Scientist: The target is the high-potential iron-sulfur protein from Gammaproteobacteria, with this sequence: MTTRRTFIKTTAKLGLIPLLPVSMLSQGAENICTTKITTDDPVAKALRYIEDATQAVRSDKMGVTATDQLCSNCQFYTVSTSDAAWGECKLFQCRLVVGAGWCAGWVPI

The starting design is a 79-residue minibinder: SSEDREELAEEVEKLLDLAFKMAFEVKKGAKGKSKEELRKEAKKVEKEFAEKIKDAPKLAAEIAMSPIKLLLEGIIEKA

Modelled complex:
């Protein structure tokens, strides 16, 4: 039984083993975060996430002026390789956020 | 419900304010300390924060624990 982690992006429907819920042995598989968060998600609401930072209610924080704060310059952000406008945020549990956005968990690099 | 989400966001905001204040105090005192000293202080602060928020709603506490852990790790790495 061969787990082809690099090939799961398009053709992972062989069905010999019940589906691709490879949660038991796929911890070594690349966990690529592809789901974009929505603003009605409970975590997004709890962190006051907004896709356009200019509409956020922000305060100066840790020496950074409020208007300079974006997801894309947040310590927890890693830009996505598939869409540079989005990135993974460690606070959103493997969900992508808009880099020009903001949330209450923002902290400087 | 939308009322539950608003209450959660308010609670999370309070917990984040506390987390940021506690982590900021560690950052203010970080000059001259070794990484090992900062790790010991960070573990103590993390436990203190967890104790202070033990009665908060579970989801709010879970959301707030990630920022304080990540902030403390960053302070240690920059030391």
């Amino acid at each position: 039984m061969t787990t082809r982690r690099t090939f799961i992006k398009t053709t992972a429907k062989l069905g010999l083993i019940p589906l691709l819920p490879v949660s038991m042995l796929s911890q070594g598989a690349e966990n690529i975060c592809t789901t974009k968060i929505t603003t009605d998600d409970p975590v997004a609401k709890a962190l006051r996430y907004i896709e356009d930072a200019t509409q956020a209610v922000r305060s100066d924080k840790m020496g950074v002026t409020a208007t300079d704060q974006l997801c894309s310059n947040c310590q927890f952000y890693t830009v996505s390789t598939s869409d540079a406008a989005w990135g993974e945020c460690k606070l959103f549990q493997c969900r992508l956020v808009v880099g020009a956005g903001w949330c209450a968990g923002w902290v400087p690099i | 419900s939308s009322e539950d989400r608003e209450e959660l966001a308010e609670e999370v905001e309070k917990l984040l304010d506390l987390a940021f204040k506690m982590a900021f105090e560690v950052k203010k005192g970080a000059k001259g300390k070794s990484k090992e000293e900062l790790r010991k202080e960070a573990k103590k602060v993390e436990k203190e924060f967890a104790e202070k928020i033990k009665d908060a709603p579970k989801l709010a506490a879970e959301i707030a624990m990630s920022p304080i852990k990540l902030l403390l790790e960053g302070i240690i790495e920059k030391a």

How does it sit on the target?

Colleague: It uses two helices. On binder helix 1, Arg5, Leu8 and Ala9 lie against the target's Lys45, Ala46 and Arg48, respectively, Glu13 forms a salt bridge with that arginine, and Phe20 reaches a patch around target Met62. On helix 3, Ile63 meets target Leu47, Pro67 meets target Leu91, and Leu70 rests on target Phe76 and Lys90. Every structure and every effect on binding here comes from a computational model, with nothing measured.

Scientist: What happens with Phe20Glu? The ring touches the target's Lys61, Met62 and Val107.

Colleague: That mutant ranks worse, so the starting design remains the incumbent. The model cannot place the mutant with confidence. Glutamate might seem a partner for the lysine, but it probably makes a poor cover for the nonpolar methionine and valine.

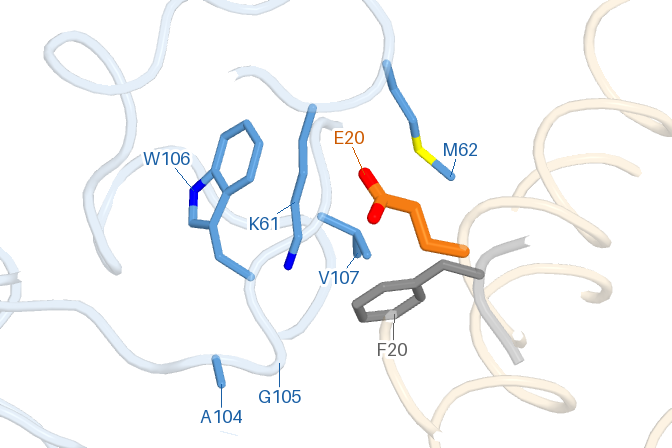
Phe20Glu is shown with the old side chain in gray, the new one in orange, and target residues including Lys61, Met62 and Val107 in blue. These views use one predicted model apiece and draw its polar contacts as dashes; the discussion ignores those that don't recur across predictions.

Scientist: And Pro67His, where the proline leans on target Leu91?

Colleague: Predicted affinity is far higher, and this becomes the incumbent. His67 touches the target's Phe76, Leu91 and Gly105, and hydrogen-bonds to the Gly105 backbone. Binder Phe24, Leu59 and Leu70 gain contacts with target Met62, Pro42 and Leu91, respectively, while Leu8 eases away from target Ala46. Histidine seems to fill space that proline leaves empty, and removing a mid-helix proline may also help the whole helix settle.

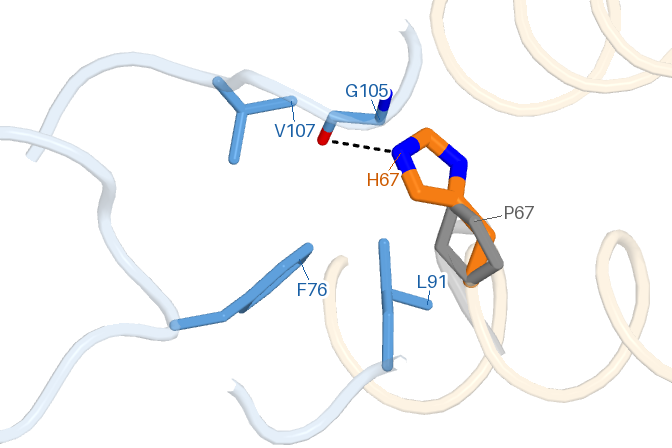
Pro67His is shown among target Phe76, Leu91, Gly105 and Val107.

Scientist: With His67 in place, binder Leu8 only grazes target Ala46. What does Leu8Ala do?

Colleague: It is predicted to weaken binding. Alanine keeps no consistent contact with the target, and a salt bridge from binder Glu6 to target Arg48 disappears. The larger side chain may help position this end of helix 1.

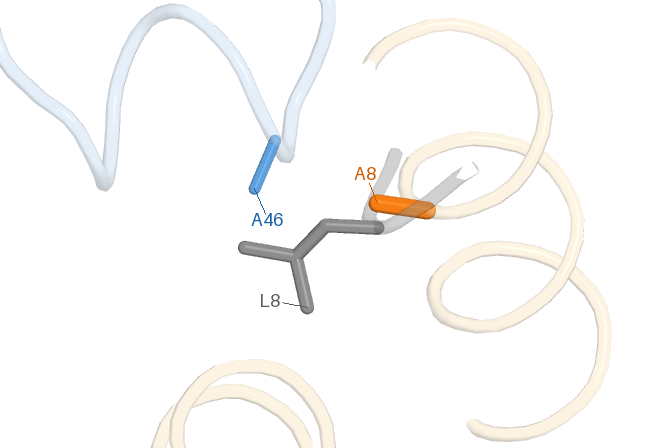
Leu8Ala is shown beside target Ala46.

Scientist: Binder Ile63 rests against target Leu47. How does Ile63Asp fare?

Colleague: It ranks far worse, and no reliable binding arrangement emerges. The likely cost is pressing a charged group against a leucine, where it sheds water and finds no polar partner. Aspartate is also a poor helix former.

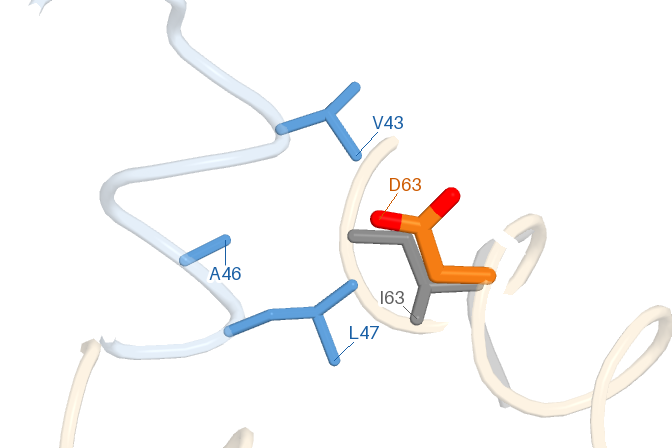
Ile63Asp is laid onto the earlier design's pose, near target Val43, Ala46 and Leu47.

Scientist: What about His67Arg, replacing the ring that touches target Phe76, Leu91 and Gly105?

Colleague: Predicted affinity is far lower, so histidine stays. The mutant's placement is uncertain, but I infer that this largely nonpolar site accommodates a compact ring that can stay neutral much more easily than a long, charged chain.

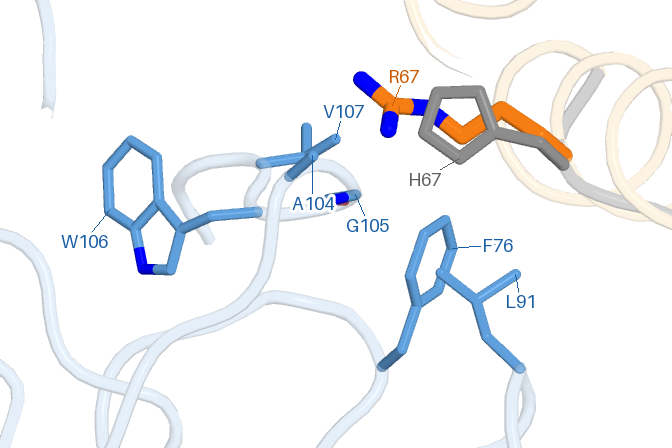
His67Arg appears with target residues including Phe76, Leu91 and Gly105.

Scientist: Suppose the isoleucine on target Leu47 becomes valine, Ile63Val?

Colleague: That ranks worse. Valine still reaches target Leu47, and binder Leu59 even gains a contact with target Ala46, so the contacts alone don't explain it. With one carbon fewer, valine may fill the space less snugly.

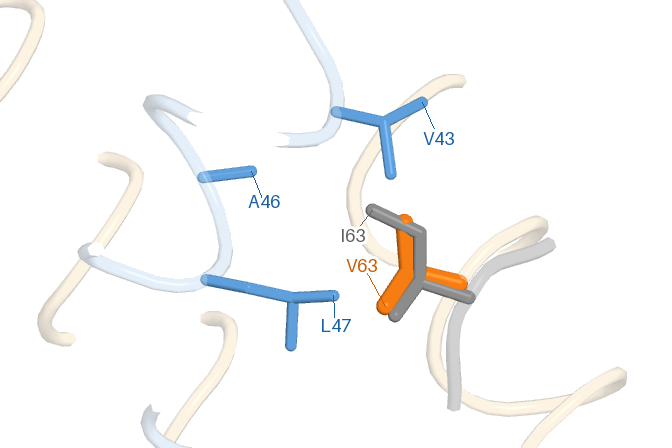
Ile63Val is shown facing target Val43, Ala46 and Leu47.

Scientist: Binder Gly74 has only a faint contact with target Gln75. What comes of Gly74Asn?

Colleague: The ranking is about the same, and glycine is kept. Asparagine makes fuller contact with that glutamine, while binder Phe24 loses target Met62. The two changes may offset each other, or neither may matter much.

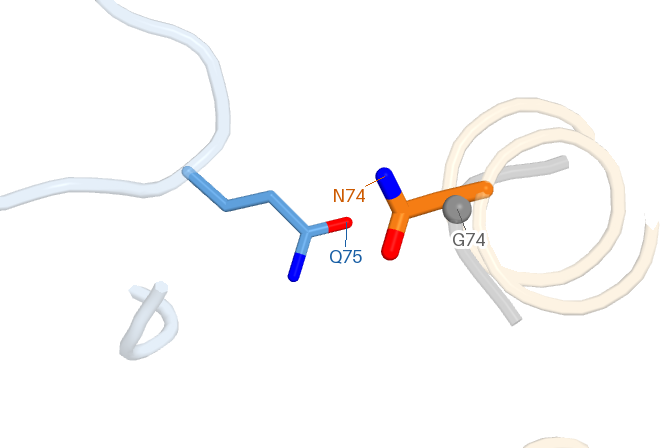
Gly74Asn is shown next to target Gln75.

Scientist: And Lys78Leu? The lysine just brushes target Ile109.

Colleague: It is predicted to weaken binding greatly. The model gives no trustworthy complex, and so light a contact doesn't account for so large a loss. The lysine's charge or its preference for water may matter near the binder's end, but that is a guess.

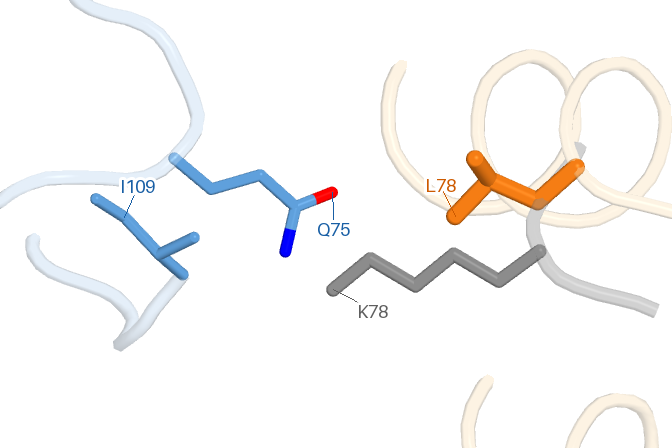
Lys78Leu appears alongside target Gln75 and Ile109.

Scientist: How does Leu8Val compare, at the leucine that skims target Ala46?

Colleague: Predicted affinity is essentially unchanged, so the incumbent stands. Valine keeps the light touch, although binder Leu16 loses target Ala104 and binder Phe24 loses target Met62. Taken with the alanine result, this suggests that position 8 needs some nonpolar bulk, with latitude in its shape.

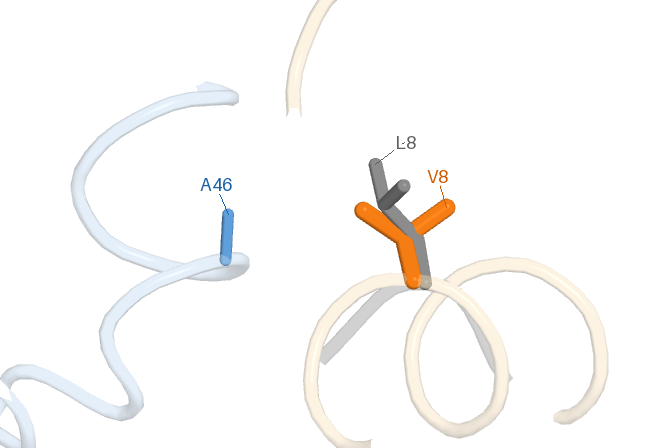
Leu8Val is shown near target Ala46.

Scientist: What is the effect of Glu13Phe, where the glutamate pairs with target Arg48?

Colleague: The mutant ranks far worse, and the model is unsure where it sits. An aromatic ring can stack on arginine in principle, but here it apparently cannot replace the attraction between opposite charges.

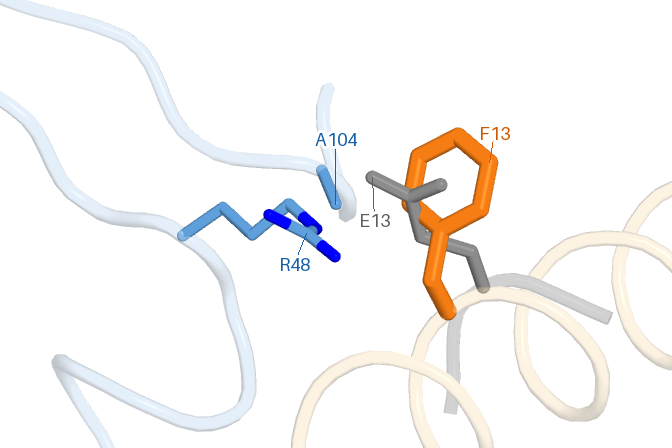
Glu13Phe is shown with target Arg48 and Ala104.

Scientist: Binder Phe24 lies against target Met62. What about Phe24Trp?

Colleague: It ranks about level with the incumbent and isn't carried forward. Tryptophan makes no lasting target contact, which suggests that the methionine contact from this position contributes little.

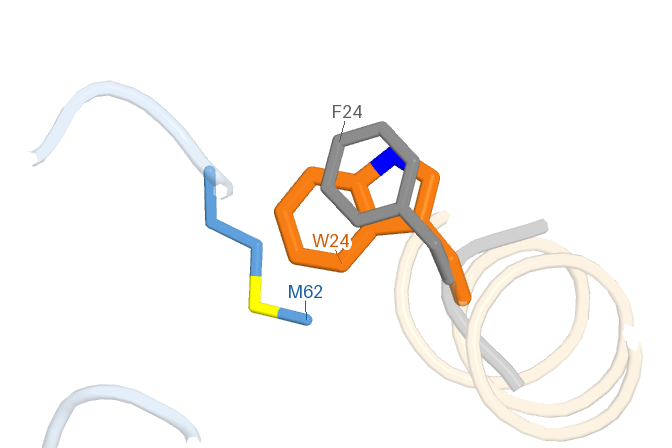
Phe24Trp appears beside target Met62.

Scientist: Binder Arg5 touches target Lys45, putting two positive charges close together. What does Arg5Lys do?

Colleague: Predicted binding hardly moves, and arginine stays. The new lysine makes only marginal contact with target Lys45. Since the charge is the same, the swap probably leaves the electrostatics much as they are.

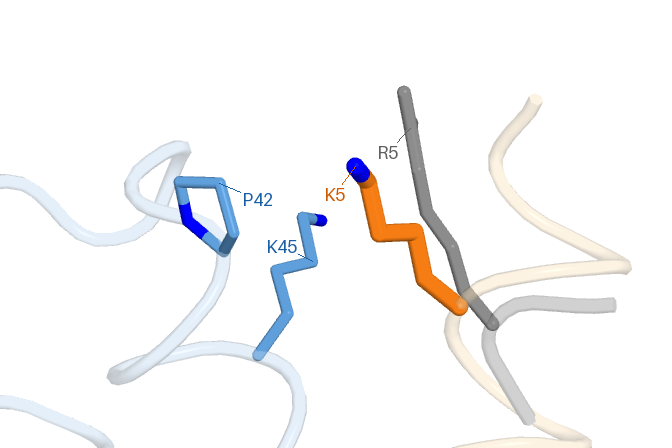
Arg5Lys is shown with target Pro42 and Lys45.

Scientist: And Ser66Arg, where the serine scarcely reaches target Leu91?

Colleague: That is predicted to strengthen binding, so the incumbent now carries Arg66 along with His67. The arginine lies against target Leu91 and Gln93, while binder His67 gives up its Leu91 contact. Arginine's long hydrocarbon stem plausibly covers the leucine, leaving its charged tip in more polar surroundings.

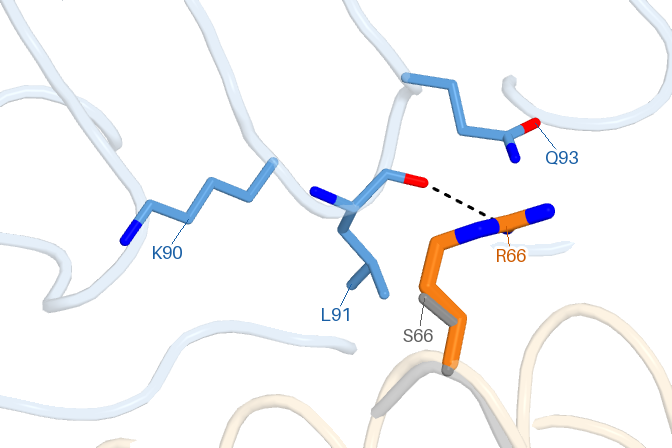
Ser66Arg is shown by target Lys90, Leu91 and Gln93.

Scientist: On this new background, binder Leu8 still only grazes target Ala46. How does Leu8Ala fare here?

Colleague: It ranks worse again. Alanine has no stable target contact, binder Glu6 loses its salt bridge to target Arg48, and binder Ala9 comes away from target Ala46 and Arg48. That supports the idea that bulk at position 8 helps seat its neighbours.

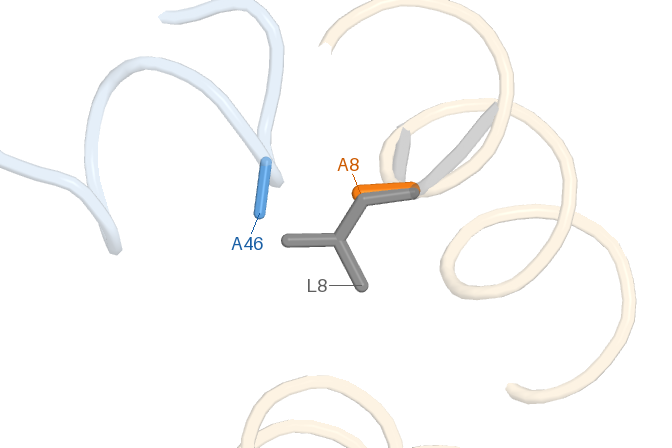
Leu8Ala is drawn with target Ala46.

Scientist: Binder Ile63 now touches both Val43 and Leu47 on the target. What does Ile63Val give?

Colleague: Predicted affinity is lower, so isoleucine is retained. Valine holds on to target Leu47 but misses Val43, although binder His67 regains target Leu91. The shorter side chain again seems to underfill this nonpolar patch.

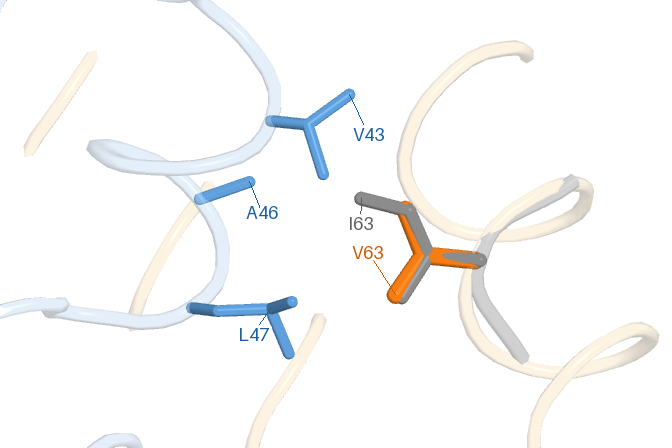
Ile63Val is drawn against target Val43, Ala46 and Leu47.

Scientist: What about Leu16Met? The leucine sits on target Ala104.

Colleague: There is no clear change in rank, and leucine stays. Methionine touches the target's Leu47 and Gly105 as well as Ala104. Its wider reach may be balanced by the cost of holding a more flexible side chain still.

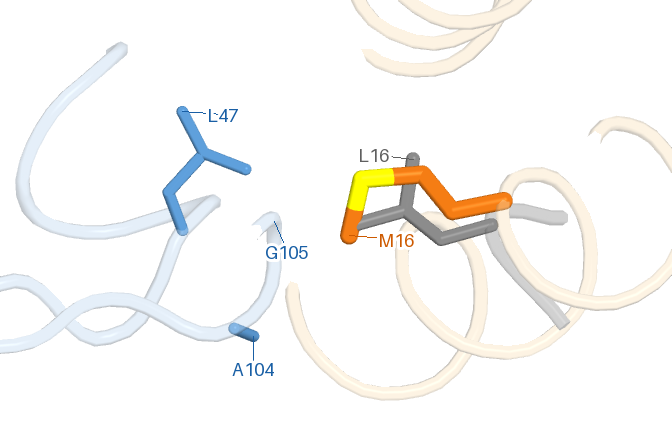
Leu16Met is shown among target Leu47, Ala104 and Gly105.

Scientist: Binder Val12 contacts target Ala46. How does Val12Leu do?

Colleague: Predicted affinity is much the same, leaving the incumbent in place. Leucine keeps that contact and extends to target Leu47. Binder Ile63 already touches that residue, so there may be little left to gain.

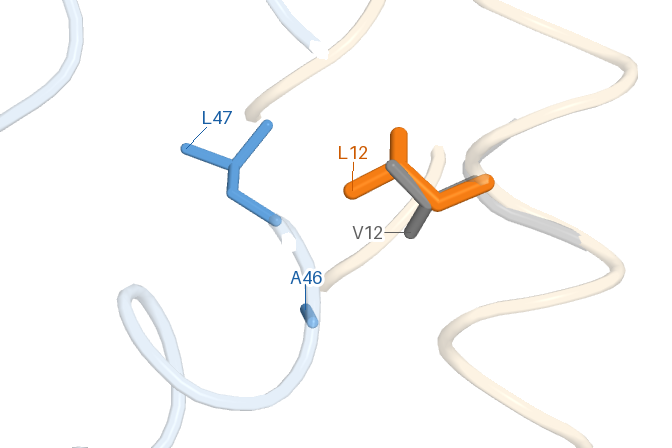
Val12Leu appears next to target Ala46 and Leu47.

Scientist: And Arg5Asp, at the arginine lying against target Lys45?

Colleague: It ranks better and becomes the incumbent. Aspartate stays in contact with the lysine and forms a salt bridge to it, and binder His67 recovers target Leu91. Turning repulsion into attraction is the likely reason, which fits the lack of change when lysine occupies this position.

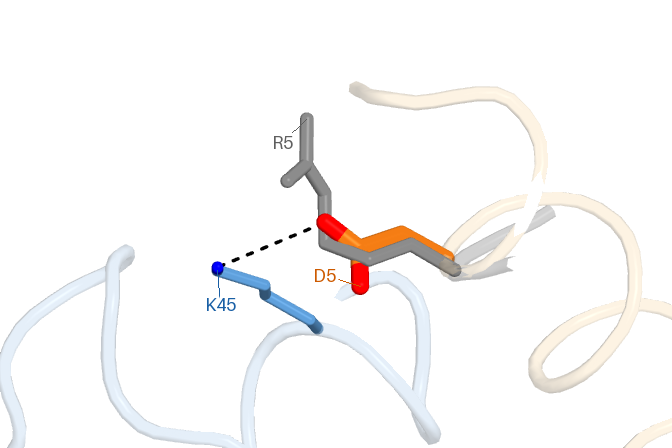
Arg5Asp is shown beside target Lys45.

Scientist: Which design ranks best overall?

Colleague: The one carrying Pro67His, Ser66Arg and Arg5Asp. It ranks far better than the start, and its interface is predicted with confidence. Its sequence is: SSEDDEELAEEVEKLLDLAFKMAFEVKKGAKGKSKEELRKEAKKVEKEFAEKIKDAPKLAAEIAMRHIKLLLEGIIEKA

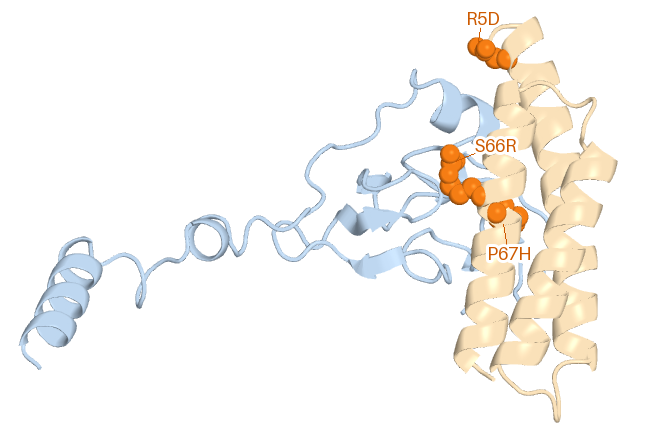
The whole final complex is shown with the target in pale blue, the binder in pale orange, and the side chains that differ from the start as orange spheres.

Scientist: So what does this target want from a binder?

Colleague: The predictions favor a closely fitted, mostly nonpolar face on helix 3. Histidine suits position 67, against target Phe76, Leu91 and Gly105, far better than proline or arginine does. Position 63 is best served by isoleucine over target Val43 and Leu47, and position 66 benefits from arginine's reach across target Leu91 and Gln93. Binder Leu70 and Leu71 add packing around target Phe76, though no mutant tests them.

On helix 1, the predictions favor acidic residues opposite the target's positive charges: Asp5 for target Lys45, and Glu13, joined by Glu6, for target Arg48. They also favor leucine or valine at position 8 and phenylalanine at position 20, beside target Met62. The alternatives at binder positions 12, 16 and 74 add contacts without raising predicted affinity, and a larger ring at 24 brings nothing.

The changes to avoid, by these predictions, are putting acids at nonpolar positions 20 and 63, shortening Ile63, trimming Leu8 to alanine, and trading Glu13 for phenylalanine or Lys78 for leucine.